# Point mutations in a minibinder against a Caenorhabditis DB domain protein

The starting design was a helical minibinder of 83 residues, modelled against a Caenorhabditis protein that contains a DB domain, a domain of unknown function. It sat on the target mainly through helix 1, with support from a loop and helix 3.

Target sequence: MNRLAIALVLPLLAMAATPNEKLKQCCATLKDADKECVDRFCDFNAISQANILNFMSTCGERGPTVGQMWDCASLRHNHEQCCINKGVSGECLKYCTAHKGAPSDYLNYAFCTENFNEIRDCFHEHLDKNEPFKKL

Starting design: SNLSPEEREELRERVERRARILAQIARLLVEKYGIVSDVKFEELSEDNPEAIIKFYEENKDKVPKGTYEFFQRYLESRRLLAQ

Co-folded model of the target and the binder:
């Protein structure tokens, strides 16, 4: 009970994680998600307007993978106001209301990926200010 | 058209982005959802707007309504860029 080494380690662990590190921390807890999909797509730099439809189409049939990774990125937060402020509108706000989960019929809303960089930036901004889920 | 050079560049980028998205959707519809088309999978790329246009015009009744409406906006953007 008189070990000073513990006190020296704790300050090093207090460094703030980046949004991308927080995303990866959450994805690492996903034991039911497809490992290849997590490895390829659990990265805010890998998720882009050009790549998001590829993510959804590749991983959408792999059990809970898309839903769980979406939850990690969005923290199940309602991003509607942030998205509106960045110019997302109409039916495409379904990508922003993440408290309802990932859109289940992504094909009907695939054109909304035109706005995905704005939606991603909302997720990134929120994760910057909040802790990742410890376990899904 | 009376677009500034900056507005014309933004429109060109929008047209190119929309072509990429439409090509991605068309390939997905062919590969995973069984749409039969005279347009080959390999021709459906952002570099080939004629193939994209042919695909959506021939398959209007088979594509999701929102996607077809997006295709119509793409055609209007192309028309404006061509002026």
């Amino acid at each position: 009970m008189n070990r000073l080494a513990i006190a020296l380690v704790l300050p090093l662990l207090a460094m703030a994680a980046t949004p991308n590190e927080k995303l990866k921390q959450c994805c690492a807890t996903l034991k039911d998600a497809d490992k290849e999909c997590v490895d390829r797509f659990c990265d805010f730099n890998a998720i882009s307007q050009a790549n998001i439809l590829n993510f959804m189409s590749t991983c959408g049939e792999r059990g809970p993978t898309v839903g769980q990774m979406w939850d990690c990125a969005s923290l199940r937060h309602n991003h509607e106001q942030c998205c509106i402020n960045k110019g997302v509108s109409g039916e495409c706000l379904k990508y922003c209301t993440a408290h309802k989960g990932a859109p289940s019929d992504y094909l009907n809303y695939a054109f909304c990926t035109e706005n995905f960089n704005e939606i991603r930036d909302c997720f990134h901004e929120h994760l910057d200010k909040n802790e990742p889920f410890k376990k899904l | 058209s009376n677009l500034s050079p900056e507005e014309r560049e933004e429109l060109r980028e929008r047209v190119e982005r929309r072509a990429r998205i439409l090509a991605q959707i068309a390939r997905l519809l062919v590969e995973k959802y069984g749409i039969v088309s005279d347009v080959k999978f390999e021709e459906l790329s952002e570099d080939n707007p004629e193939a994209i246009i042919k695909f959506y015009e021939e398959n209007k009744d088979k594509v999701p309504k929102g996607t077809y409406e997006f295709f119509q906006r793409y055609l209007e953007s192309r028309r404006l860029l061509a002026q």

Along helix 1, binder I25, L28, L29 and Y33 covered a largely nonpolar patch around target Y106, L107 and A110. Binder R17, R20 and I21 gathered around target Q49, while binder R18 formed a salt bridge with target E114. From helix 3, binder F70 rested against target F111 and E114.

The structures and all effects on binding were computational predictions, not measurements. Each variant added one mutation to the template, the best design up to that point.

## T67Y

Binder T67, in helix 3, only grazed target L107 and F111. In the T67Y variant, predicted recognition of the target was poorer than in the template. The tyrosine hydrogen-bonded to the backbone of target L107 and lay against L107, N108, A110 and F111, but binder L28 and L29 lost their contacts with target Y106 and L107, respectively. The large ring may have made room for itself at the expense of helix 1.

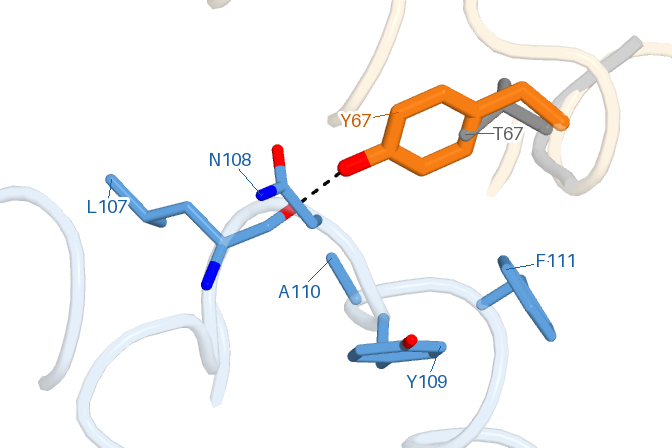
T67Y beside target L107 to F111, with the old side chain in gray, the new one in orange and target residues in blue. Throughout, dashed lines are the polar contacts of just the one model drawn; some don't hold up in repeat predictions, and the text doesn't count them.

## R18E

Binder R18, in helix 1, lay against target E114 and formed a salt bridge with it. The computed call for R18E was weaker binding. The glutamate had no stable target contact, and binder Q24, L28 and L29 also lost contacts. Replacing a positive partner of target E114 with a like charge probably explained the decline.

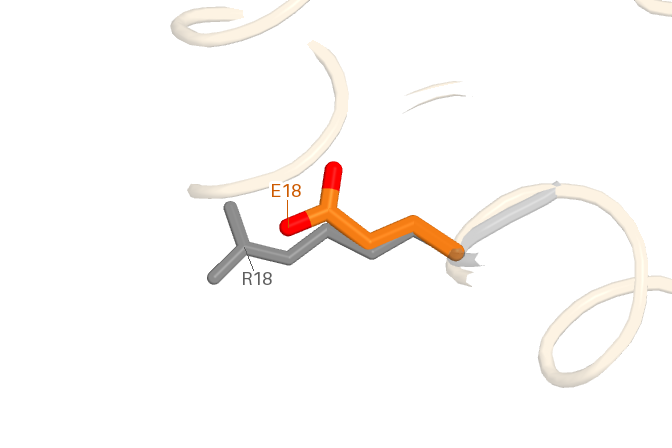
R18E, with the old binder laid onto the new pose and no target residue near enough to draw.

## R73K

Binder R73, in helix 3, made slight contact with target F111. Relative to the template, R73K gave an equivalent predicted binder. The lysine had no lasting contact with the target, suggesting that the arginine had contributed little.

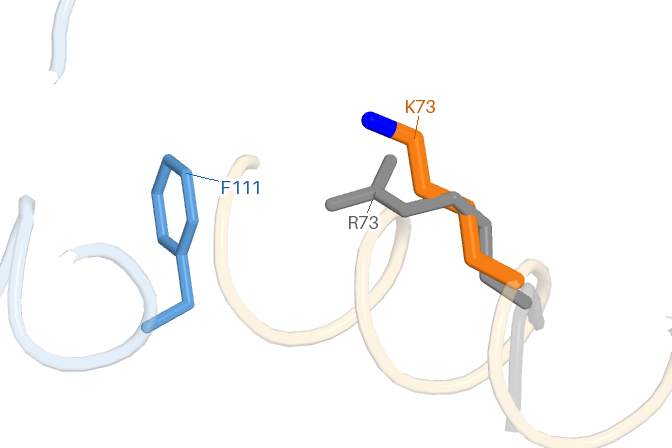
R73K beside target F111.

## I25F

Binder I25, in helix 1, sat against target A110. For I25F, the model expected binding to fall sharply. The phenylalanine reached target L53 and L107 as well as A110, but binder L28, L29 and F70 lost contact with target Y106, L107 and E114, respectively. The ring was probably too bulky for this central site and kept its neighbors from settling.

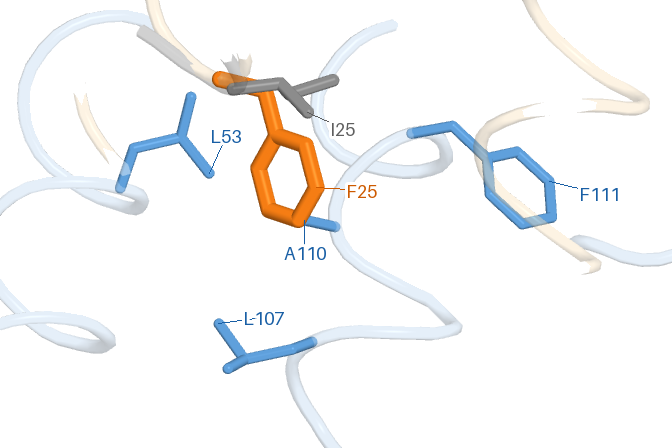
I25F among target L53, L107, A110 and F111.

## I25V

I25V shortened the same side chain, which faced target A110, by one carbon. The variant brought neither a predicted gain nor a loss. Valine only brushed target L53, L107 and A110, and binder L28 and L29 lost contacts. However, binder I21, Q24 and G66 gained contacts with target A110, L53 and N108, respectively. The interface seemed to adjust more readily to a smaller residue here than to a larger one.

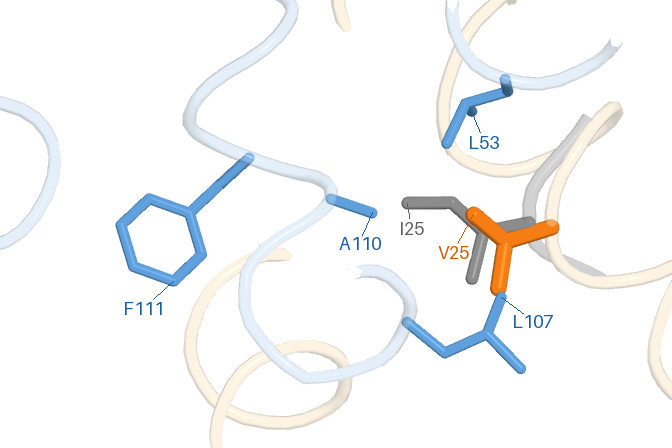
I25V among target L53, L107, A110 and F111.

## K32R

Binder K32, late in helix 1, hydrogen-bonded to the backbone of target S57. Calculations indicated that K32R was neutral toward complex formation. Arginine kept the bond and also leaned on that serine, so one long, positive side chain apparently stood in for the other.

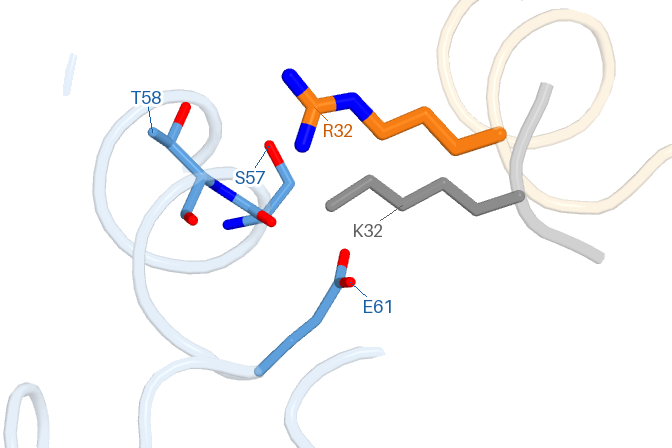
K32R near target S57, T58 and E61.

## P64I

Binder P64, in a loop, rested on target N108. In the P64I variant, predicted recognition equalled that of the template. Isoleucine touched the same residue, suggesting that this contact did not depend on the proline ring.

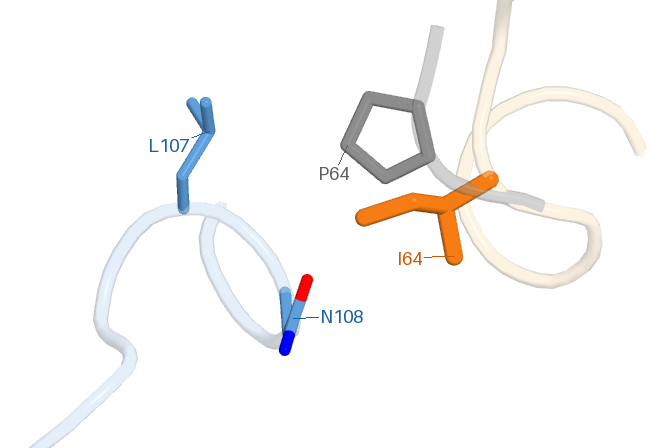
P64I beside target L107 and N108.

## Y33F

Binder Y33, in helix 1, lay against target L107. The computed call for Y33F, which removed the hydroxyl, was unchanged binding. Phenylalanine preserved the contact and no others changed, so the hydroxyl appeared dispensable in this template.

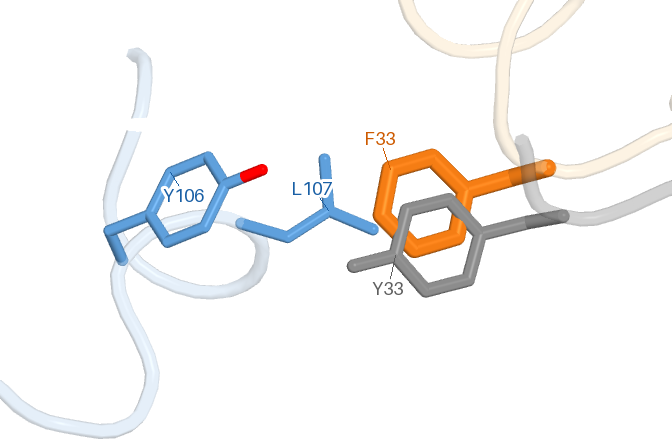
Y33F beside target Y106 and L107.

## R17Q

Binder R17, in helix 1, contacted target Q49. R17Q was predicted to bind about as well as the template. Glutamine kept the contact and added a hydrogen bond to the same residue. Such a bond may yield little when both partners could otherwise bond to water.

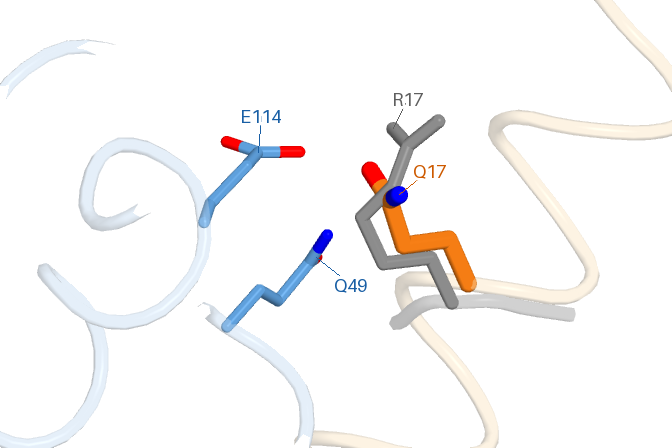
R17Q near target Q49 and E114.

## K32P

K32P replaced the binder lysine that bonded to the backbone of target S57. The model expected binding to hold. Proline made no stable target contact, and binder L28 lost its contact with target Y106. The hydrogen bond therefore seemed inessential. Proline usually disrupts helices, but may have been tolerated this close to the end of helix 1.

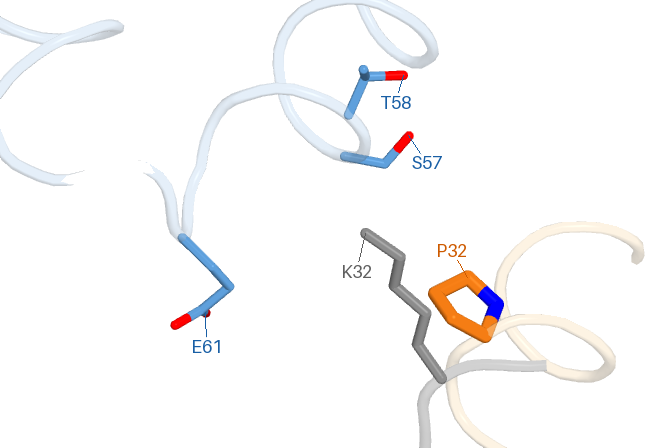
K32P near target S57, T58 and E61.

## K32A

K32A cut the same lysine, the partner of target S57, back to a methyl group. The variant was predicted to bind worse and was dropped. Like proline, alanine had no lasting target contact, and binder L28 again parted from target Y106. The contacts did not explain why the two variants fared differently.

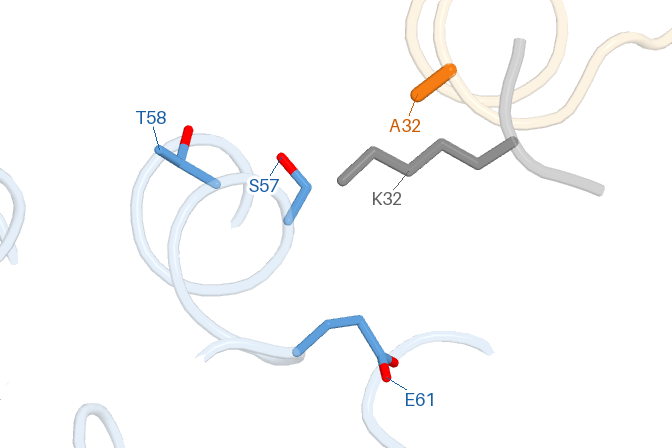
K32A near target S57, T58 and E61.

## F70Y

Binder F70, in helix 3, rested against target F111 and E114. Calculations indicated that F70Y favored complex formation, and this variant replaced the starting design as the template. Tyrosine retained both contacts and added a hydrogen bond to target E114. The likely benefit was a donor placed next to a carboxylate with little change in ring shape.

Helix 1 also adjusted. Binder I25 gained contact with target F111, binder R17 replaced R18 in packing against target E114, and binder Q24 moved its hydrogen bond from target A50 to Q49. Binder L28 lost contact with target Y106.

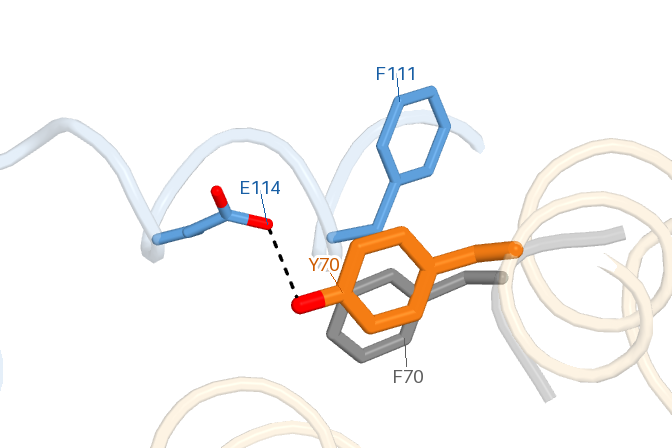
F70Y beside target F111 and E114.

## T67L

In the new template, binder T67 lightly touched target L107, N108 and F111. In the T67L variant, predicted recognition was far poorer. Leucine only skimmed target L107 and N108, while binder I21 and Q24 lost their contacts with target Q49, and binder I25 lost target F111. As with tyrosine, a larger residue at this position appeared to unsettle helix 1.

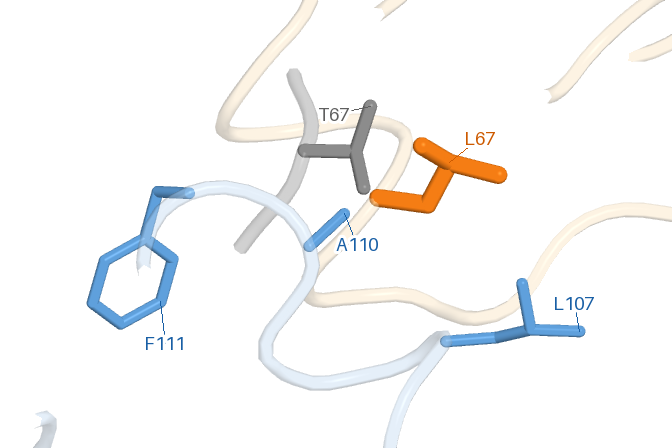
T67L near target L107, A110 and F111.

## K32T

Binder K32 still hydrogen-bonded to target S57 in this template. The computed call for K32T was no change in binding. Threonine made no persistent target contact, and the rest of the interface was preserved, again suggesting that the bond was not required.

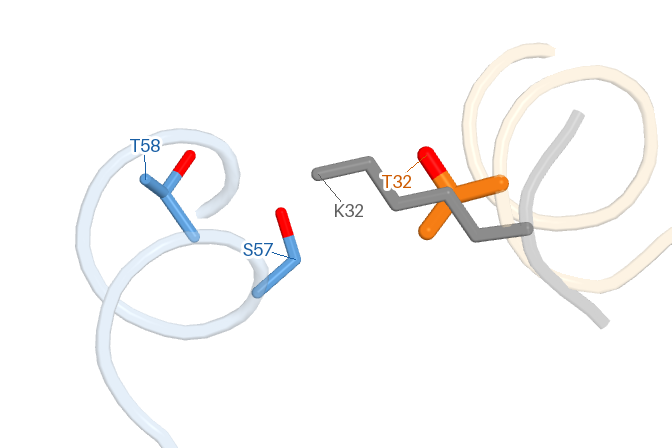
K32T near target S57 and T58.

## Y33R

Binder Y33 now hydrogen-bonded to target Y106 as well as lying against L107. Relative to the template, Y33R gave a better predicted binder, and it was carried forward with F70Y. Arginine stayed against target L107 and formed a hydrogen bond with N108. Binder Q24 and L28 gained contacts with target L53 and L107, respectively, although binder R17, Q24 and P64 gave up others. Arginine probably suited the site because its nonpolar stem could cover the leucine while its polar tip reached the asparagine.

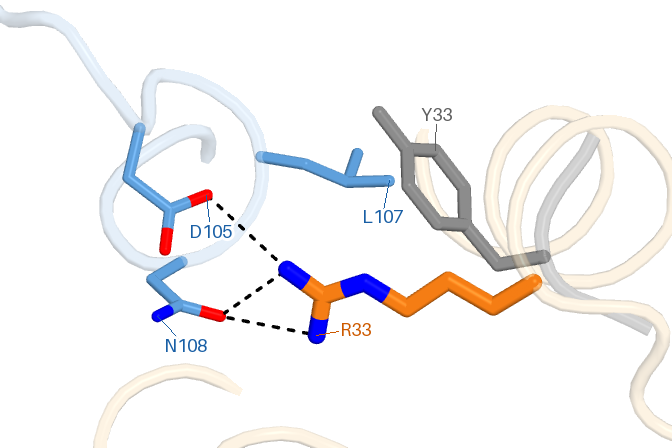
Y33R near target D105, L107 and N108, with the old binder laid onto the new pose.

## Y56F

Binder Y56, in helix 2, had no stable contact with the target. For Y56F, the model expected binding to stay level. Phenylalanine made no such contact either, so the hydroxyl presumably lay too far from the interface to matter.

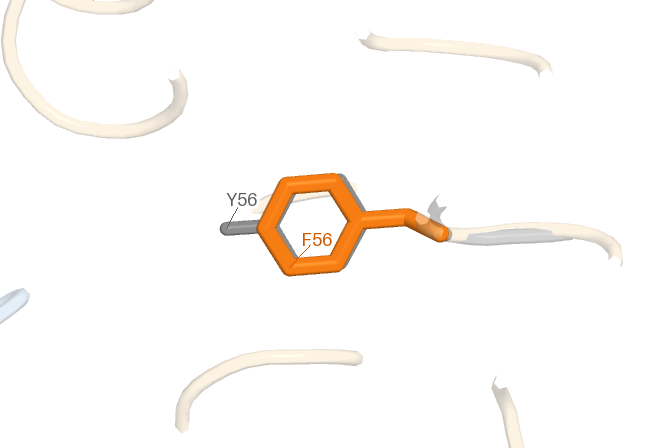
Y56F, with no target residue near enough to draw.

## I52L

Binder I52, also in helix 2, did not engage the target. The I52L variant showed no predicted gain or loss. Leucine likewise stayed out of the interface, and the exchange of similar nonpolar residues probably left the binding face undisturbed.

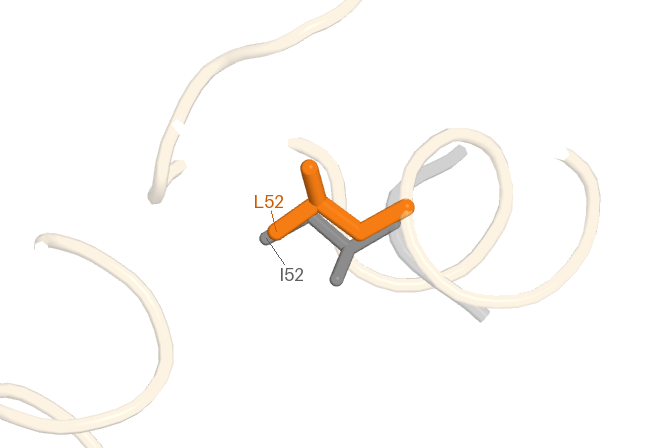
I52L, with no target residue close enough to show.

## The combined F70Y and Y33R design

The best design carried F70Y and Y33R. It was predicted to bind far better than the starting design, and its interface was modelled with confidence.

Final design: SNLSPEEREELRERVERRARILAQIARLLVEKRGIVSDVKFEELSEDNPEAIIKFYEENKDKVPKGTYEYFQRYLESRRLLAQ

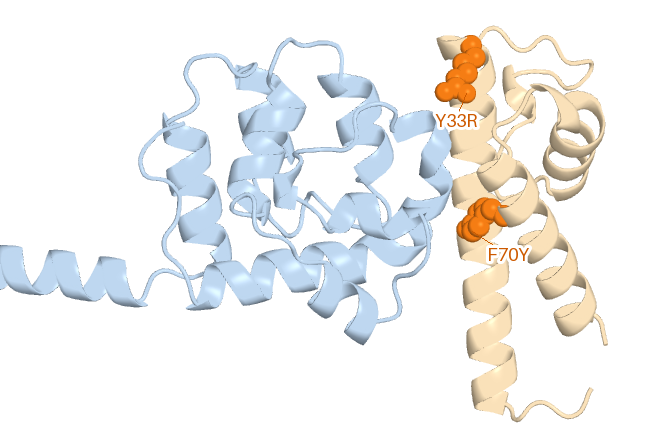
The final complex, with the target in pale blue, the binder in pale orange and the side chains changed by Y33R and F70Y as orange spheres.

The predictions favored a nonpolar helical face, formed by binder I25, L28 and L29, over target L53, L107, A110 and F111. Binder R17, R20 and I21 extended the interface to target Q49. Around this center, the preferred side chains both packed and formed a hydrogen bond: tyrosine at binder position 70 for target F111 and E114, and arginine at position 33 for target L107 and N108. Arginine was also favored over glutamate at binder position 18, opposite target E114.

The predictions argued most strongly against extra bulk at binder positions 25 and 67, even where it created new contacts. Position 25 suited isoleucine or valine, and position 67 did best with its small threonine. Binder position 32 accepted lysine, arginine, proline or threonine, but alanine was disfavored. The mutations tried at binder positions 17, 52, 56, 64 and 73 made little predicted difference.